Interviewer: The target is an SgcJ/EcaC family oxidoreductase from Pseudonocardia sp.: MVQADSGIRTEIDQVNRRFEEALEQGDAAAVGSVYTDDAVLLPPNGPMTNGRDAITKYWQGVMDMGLRGIELRTLSFVQDGDDAAHEIGTASLAIKPEGGEPMTDSVKYVVLWRREAAGEWRLAVDIWNGAG

The starting nanobody, numbered sequentially like the target, is: QVKLEESGGGLVQAGRSLRLSCAASEHFIFMFAMGWFRQAPGKERESVAVINWRDGSTSYADSVKGRFTISRDNAKKTLYLQMNSLKPEDTAVYYCAASHDPDYNFDSWGQGTQVTVSS

Modelled complex:
């Protein structure tokens, strides 16, 4: 399934680049800023995480565990309305655990995007699990 | 759910030692802690030992402090519990658990392994 909207797709690509850069810089507040205030995170094997503050704490925890970088690859993007879209993609994770060897891992994800009143697109729902 | 599989339980005389192992089927960066819990017949499940997966810091129930040691092997995705100076009151089903919550609420559990300590 592949759906493209060149203008909105460009906007969400820019947000995804900000996520990657913020994570690589170790800036959890900047990572959290790409989410809506009331966003929901659905990480694998754990409880739902609600709201930007909790999501920021979650990503700080993940970076503390050794996540050093992430590369997002959008596989499909479908606009669901004027202010809503969904994205399916994969992510490559660069990991250096404390006391361990560097390694990589891969996940697949779905993101529900919302356009906020000021026109900015942010992540409203973010779910992922292992790529296999 | 991450699959957690315990081994190493059994019947042992008081004063002796056992080592429990817990193998994890998946190893995502998204796991924050692991621990050992136990449940004796007719009692509530209680925390025995917890290890922070990031830095290896540990905590123990008062009843096992100085006798039990929790440890990990990141390469093998394996958690251990070394149980020394075992007492009959240590008799219980021991469960391996994992937390995928940065507040360390445990959300994944193994099937358990029986430890029976005879006098």
């Amino acid at each position: 399934m592949v759906q493209a909207d060149s203008g909105i797709r460009t906007e969400i690509d820019q947000v995804n680049r900000r996520f990657e850069e913020a994570l690589e810089q170790g800036d959890a507040a900047a990572v959290g800023s790409v989410y809506t205030d009331d966003a929901v995170l659905l990480p694998p094997n754990g409880p739902m995480t609600n709201g930007r503050d909790a999501i920021t704490k979650y990503w700080q925890g993940v970076m503390d565990m050794g996540l050093r970088g992430i590369e997002l690859r959008t596989l499909s993007f479908v606009q669901d309305g004027d202010d809503a879209a969904h994205e399916i993609g994969t992510a490559s994770l660069a990991i250096k655990p404390e006391g361990g060897e560097p390694m990589t891992d891969s996940v697949k994800y779905v993101v529900l995007w919302r356009r906020e009143a000021a026109g900015e697109w942010r992540l409203a729902v973010d779910i992922w699990n292992g790529a296999g | 759910q991450v699959k957690l599989e315990e081994s190493g339980g059994g019947l042992v005389q008081a004063g002796r030692s056992l080592r429990l192992s817990c193998a994890a089927s998946e190893h995502f960066i998204f796991m924050f802690a692991m621990g050992w819990f136990r449940q004796a017949p007719g009692k509530e499940r209680e925390s025995v030992a917890v290890i922070n997966w990031r830095d290896g810091s540990t905590s123990y129930a008062d009843s096992v402090k100085g006798r039990f040691t929790i440890s990990r092997d990141n390469a093998k995705k394996t958690l251990y519990l070394q149980m020394n100076s075992l007492k009959p009151e240590d008799t219980a089903v021991y469960y391996c658990a994992a937390s995928h919550d940065p507040d360390y609420n445990f959300d994944s559990w193994g099937q358990g392994t029986q430890v029976t300590v005879s006098s």

All structures and effects here are computed predictions, with no binding measured.

How is predicted binding affected by N52D/W53L/H100Y?

Designer: Very positively, and this becomes the baseline. In CDR3, Tyr100 stays against the target's Asn45 but gives up histidine's backbone hydrogen bond there and its contact with Gly46. In CDR2, Leu53 covers the target's Met65 as tryptophan did, while position 52 has no lasting contact either way. The binder shifts, bringing its His27 onto the target's Ile95 and loosening contacts elsewhere. No single swap can take the credit.

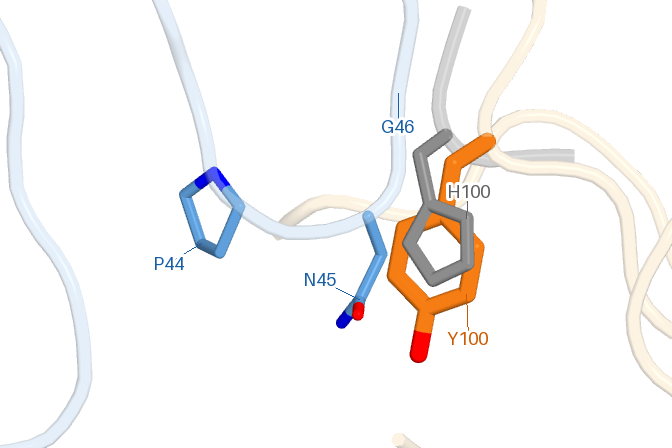
H100Y near the target's Pro44, Asn45 and Gly46, with the old side chain gray, the new one orange and target residues blue. Throughout, dashed lines are the polar contacts of just the one model drawn; only those that persist from model to model count as bonds in the text.

Interviewer: Does F28M/F32E/D101Y gain or lose predicted affinity?

Designer: It loses heavily, with no reliable placement on the target. In the baseline, CDR1's Phe28 grazes the target's Met65 and Phe32 rests against Tyr58, while CDR3's Asp101 meets Pro47. Replacing an aromatic contact with glutamate's charge could be costly, though the other swaps may contribute.

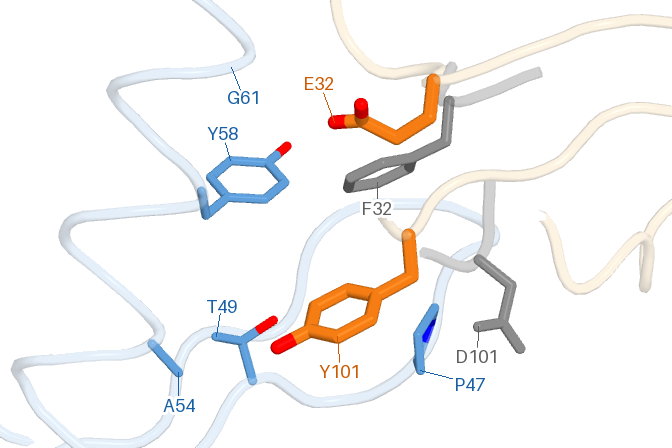
D101Y and F32E, with the target's Pro47, Tyr58 and Gly61.

Interviewer: Summarise the expected binding consequence of I29L/F30S/Y100D.

Designer: Greatly reduced binding, and no dependable pose. CDR1's Ile29 normally nestles among the target's Val62, Met65, Leu67 and Ile95, and Phe30 against Val62, Leu93 and Trp128. Serine is probably too small and polar for that hydrophobic patch, but the design also loses the Tyr100 ring beside the target's Asn45.

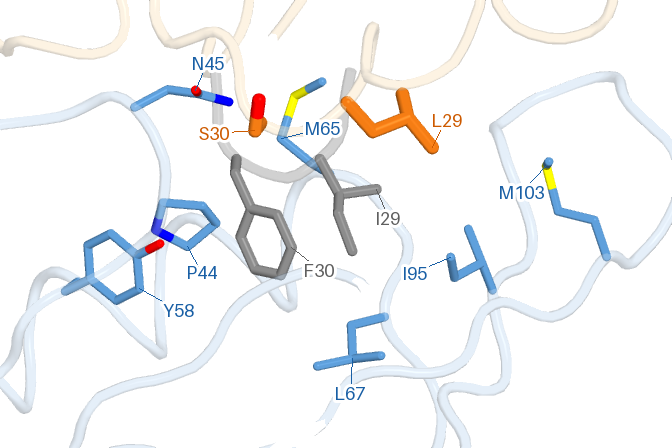
I29L and F30S laid onto the earlier design's pose, with the target's Tyr58, Met65, Leu67 and Ile95.

Interviewer: What does D107L do to modelled binding?

Designer: It harms it severely, leaving the pose uncertain. The binder's Asp107, in CDR3, only brushes the target's Asn45, so contacts don't explain this. The aspartate may help shape its own loop.

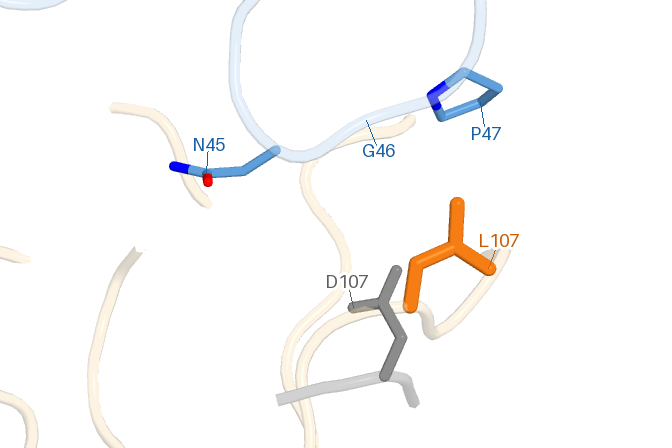
D107L, with the target's Asn45, Gly46 and Pro47.

Interviewer: Tell me whether I29L/F32W/R54E is predicted to gain or lose affinity.

Designer: It loses a great deal. Leu29 keeps isoleucine's partners, and Trp32 reaches beyond the target's Tyr58 to Gly61 and Met65. In CDR2, however, Glu54 trades arginine's contact with Met65 for the target's Gly61 and Asp64, and the binder's Leu53 also leaves Met65. Repulsion between Glu54 and Asp64, both negative, plausibly contributes.

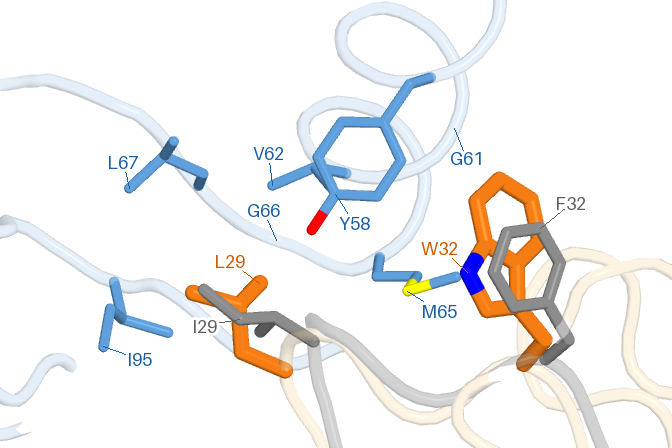
I29L and F32W, with the target's Tyr58, Gly61, Val62 and Met65.

Interviewer: Sum up the predicted effect of F28P/L53R/Y100R.

Designer: Much weaker binding, without a trustworthy pose. The binder's Phe28 and Leu53 lie by the target's Met65, and Tyr100 by Asn45. Proline restricts the CDR1 backbone, and the arginines bring charge to neutral contacts. Any of these could be responsible.

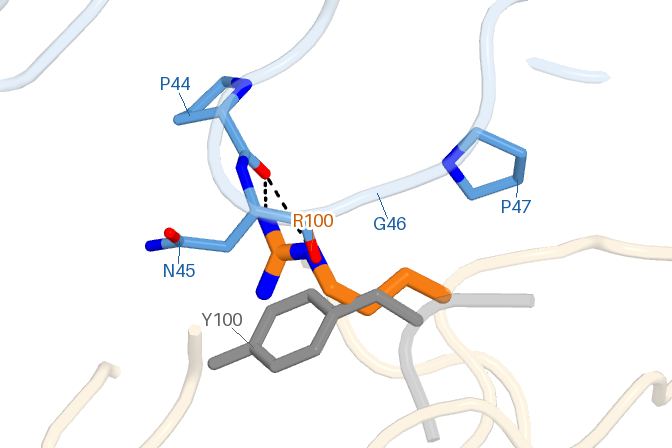
Y100R, with the target's Pro44, Asn45, Gly46 and Pro47.

Interviewer: How does predicted binding respond to F32T/R54H/Y100S?

Designer: Very negatively, and no convincing complex emerges. The binder gives up Phe32 against the target's Tyr58, Arg54 against Met65 and Tyr100 against Asn45. Every replacement is shorter, so too little surface may remain to hold it in place.

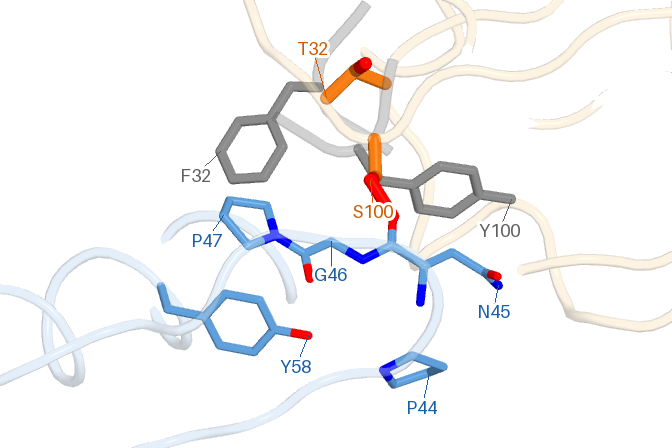
Y100S and F32T, with the target's Asn45, Gly46 and Tyr58.

Interviewer: Is F30L/L53T/D107N expected to gain or lose affinity?

Designer: To lose it sharply, with the placement unresolved. Leu30 is still hydrophobic but lacks the flat ring that meets the target's Val62, Leu93 and Trp128. Thr53 offers the target's Met65 less nonpolar surface, and Asn107 removes a charge near Asn45. Their shares can't be separated.

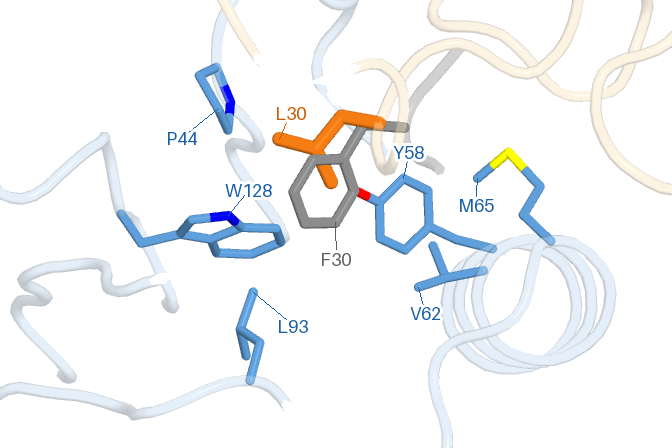
F30L, with the target's Val62, Leu93 and Trp128.

Interviewer: Summarise the modelled binding consequence of I29L/F30Y/L53I.

Designer: Reduced binding. Leu29 and Ile53 keep their predecessors' partners, though their different branching could alter the fit. Tyr30 leaves the target's Val62 and Leu93, touches Pro44, and adds a hydrogen bond to its contact with Trp128. These contacts don't reveal which swap is costly.

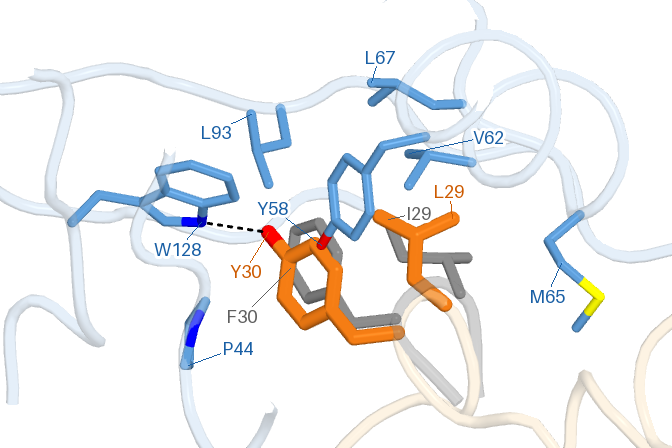
I29L and F30Y, with the target's Pro44, Val62, Leu93 and Trp128.

Interviewer: How is computed binding affected by L53K/R54K/Y100F?

Designer: Negatively. Lys53 still touches the target's Met65, Phe100 stays by Asn45, and Lys54 leaves Met65 for a salt bridge with Asp64. The binder's Val2 and Phe32 gain contacts too. But its His27 loses the target's Ile95 and a hydrogen bond to Asp105, and its Ile29 loses Val62. That loosening of CDR1 may outweigh the gains.

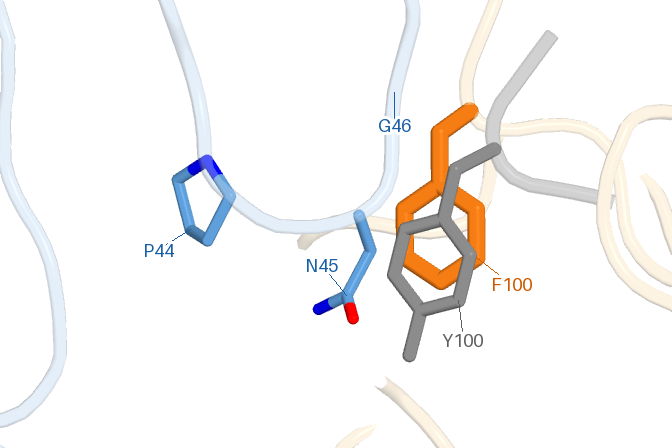
Y100F, with the target's Pro44, Asn45 and Gly46.

Interviewer: Does P102A gain or lose affinity in the prediction?

Designer: It loses badly, and the binder has no settled position. Pro102 in CDR3 lies against the target's Pro47. Alanine offers less nonpolar surface and more backbone freedom, and either could matter.

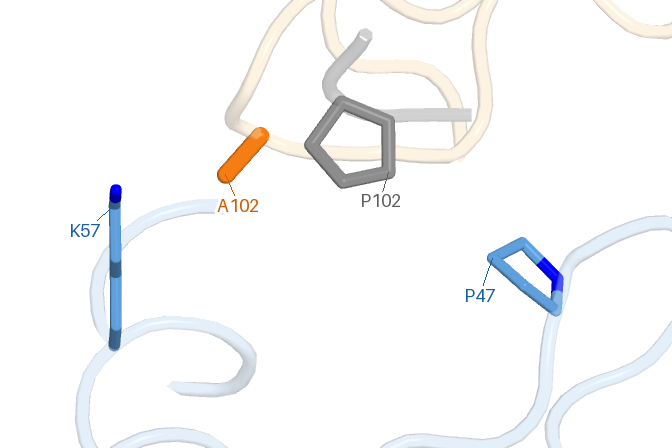
P102A, with the target's Pro47 and Lys57.

Interviewer: What is the expected binding consequence of F28P alone?

Designer: Greatly reduced binding, again with no credible pose. The binder's Phe28 has only a glancing contact with the target's Met65, which hardly explains this. Proline may distort CDR1, or the loop may need a bulky ring here.

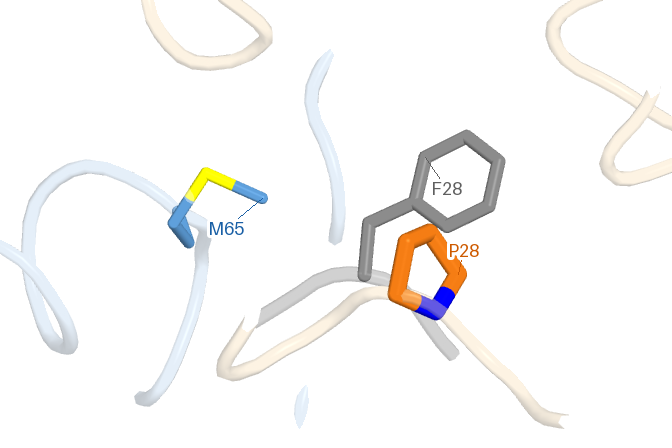
F28P, with the target's Met65.

Interviewer: How is predicted binding affected by F28S/Y100L/D101Y?

Designer: Very negatively, with no reliable arrangement of the pair. The binder loses rings beside the target's Met65 and Asn45, and a bulky tyrosine replaces the aspartate at Pro47. This fits a need for aromatics at binder positions 28 and 100, without isolating either.

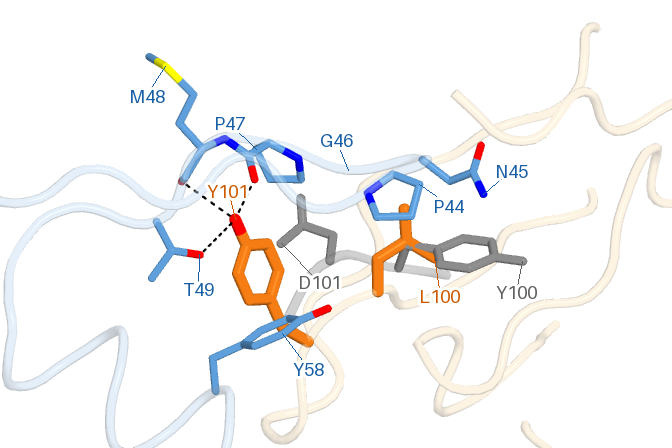
Y100L and D101Y, with the target's Asn45, Gly46 and Pro47.

Interviewer: Tell me whether H27M/I29L/D107G gains or loses predicted affinity.

Designer: It loses affinity. In CDR1, Met27 keeps the target's Ile95 and reaches Met103, but gives up histidine's hydrogen bond to Asp105. Leu29 holds the target's Val62 and Ile95 while losing Met65 and Leu67, and Gly107 has no lasting contact. The thinner CDR1 fit may be the cause. A pose survives, so the binder can be placed without Asp107.

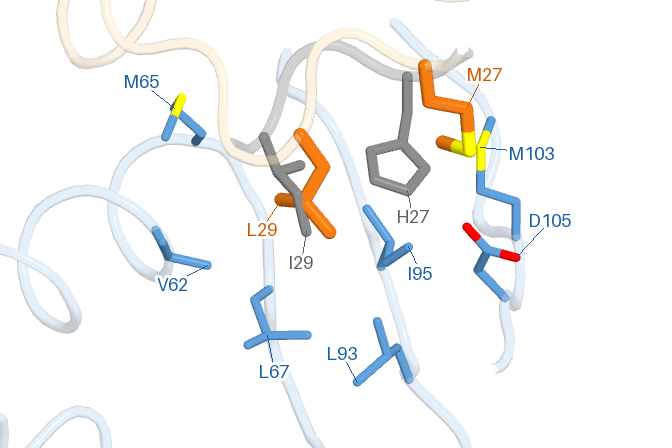
I29L and H27M, with the target's Val62, Met65, Ile95, Met103 and Asp105.

Interviewer: Summarise the predicted consequence of F30Y alone.

Designer: Enhanced binding, and this becomes the baseline. Tyr30 exchanges the target's Val62 and Leu93 for Pro44, and stays against Trp128 while hydrogen bonding to it. Keeping the ring and adding a hydroxyl apparently pays, even though the binder's Phe32 loses the target's Tyr58. The earlier loss with I29L/F30Y/L53I therefore points to Leu29, Ile53 or the combination.

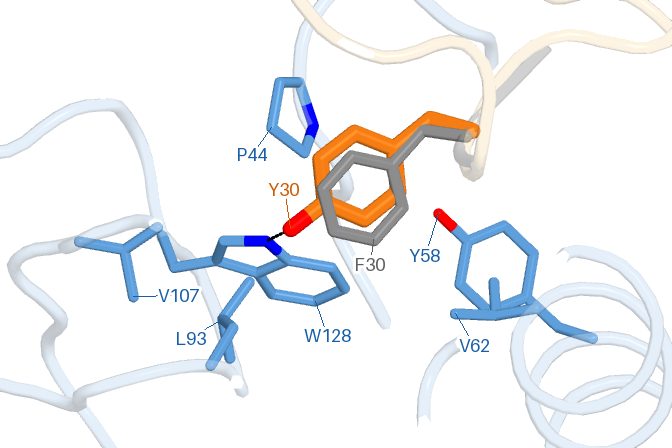
F30Y, with the target's Pro44, Val62, Leu93 and Trp128.

Interviewer: What does F28W/P102I/Y104R do to modelled binding?

Designer: It improves it, and these swaps join the baseline. Trp28 makes a fuller contact with the target's Met65. Where proline now only skims the target's Pro47, Ile102 lies against Lys57 and Tyr58. CDR3 position 104 has no steady partner before or after. The binder's His27 also gains the target's Met103, and its Phe32 gains Tyr58 and Gly61. Better nonpolar coverage is a likely reason, though no swap is isolated.

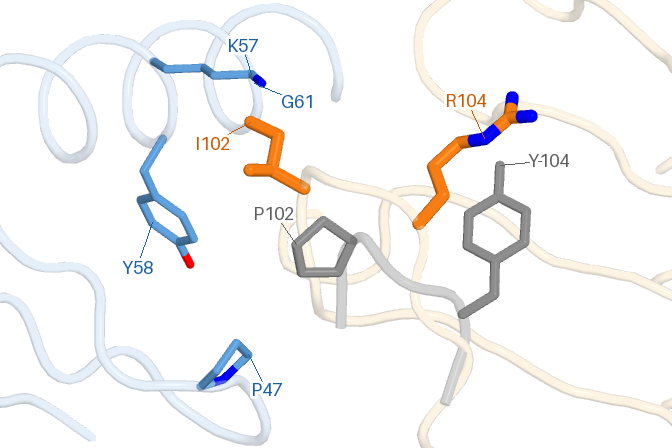
P102I and Y104R, with the target's Pro47, Lys57, Tyr58 and Gly61.

Interviewer: Does R54K/Y100S/I102M gain or lose expected affinity?

Designer: It loses heavily and has no dependable pose, so the baseline stands. The binder's Arg54 lies along the target's Asp64 and Met65, Tyr100 against Asn45, and Ile102 against Lys57 and Tyr58. Lys54 allowed a pose earlier, so I suspect the missing ring at 100 or the more flexible methionine at 102.

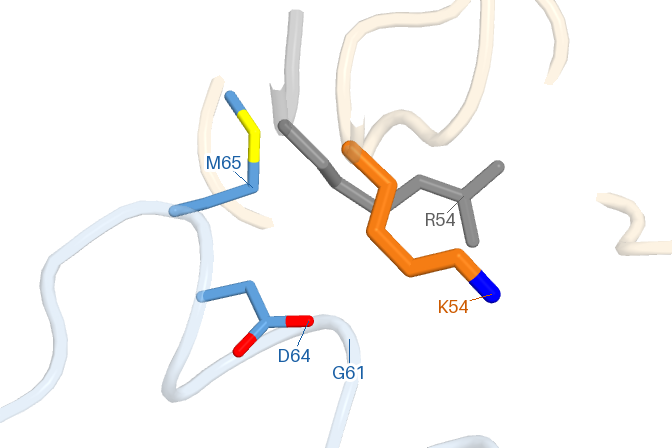
R54K, with the target's Gly61, Asp64 and Met65.

Interviewer: Which design comes out best overall?

Designer: The one carrying F28W/F30Y/N52D/W53L/H100Y/P102I/Y104R. It is predicted to bind far better than the start, with moderate confidence in its interface: QVKLEESGGGLVQAGRSLRLSCAASEHWIYMFAMGWFRQAPGKERESVAVIDLRDGSTSYADSVKGRFTISRDNAKKTLYLQMNSLKPEDTAVYYCAASYDIDRNFDSWGQGTQVTVSS

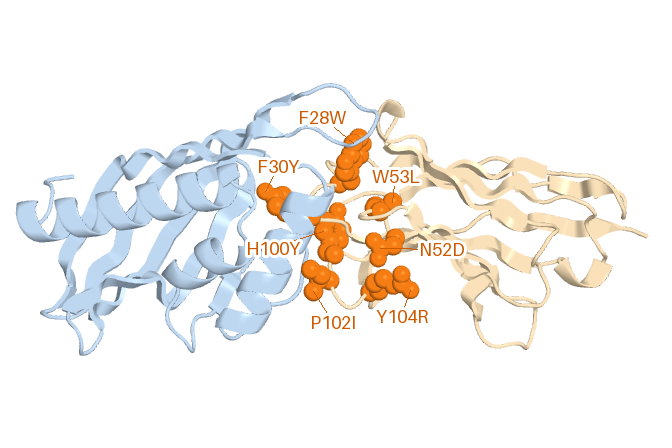
The whole final complex, with the target pale blue, the binder pale orange and side chains that differ from the start as orange spheres.

Interviewer: What does this target want from a binder?

Designer: The predictions favor broad nonpolar coverage of the target's helical Tyr58, Gly61, Val62 and Met65, and of Ile95 on a strand. CDR1 supplies much of it, with a large aromatic at 28, isoleucine at 29 and phenylalanine at 32, while His27 meets the target's Ile95 and Met103. The clearest single gain is tyrosine at binder position 30, whose ring and hydroxyl suit the target's Trp128.

In CDR2, they favor leucine at 53 against the target's Met65 and arginine at 54 beside Asp64. In CDR3, they favor tyrosine at 100 against the target's Asn45 and isoleucine at 102 against Lys57 and Tyr58. Keep the binder's Asp101 by the target's Pro47, and its Asp103 in a salt bridge with Lys57.

Avoid proline at binder position 28, alanine at 102 and leucine at 107, each predicted to be very damaging alone. The evidence is less direct against leucine at 29, a negative charge facing the target's Asp64, and small or charged replacements for the contacting aromatics, because those appear only alongside other swaps.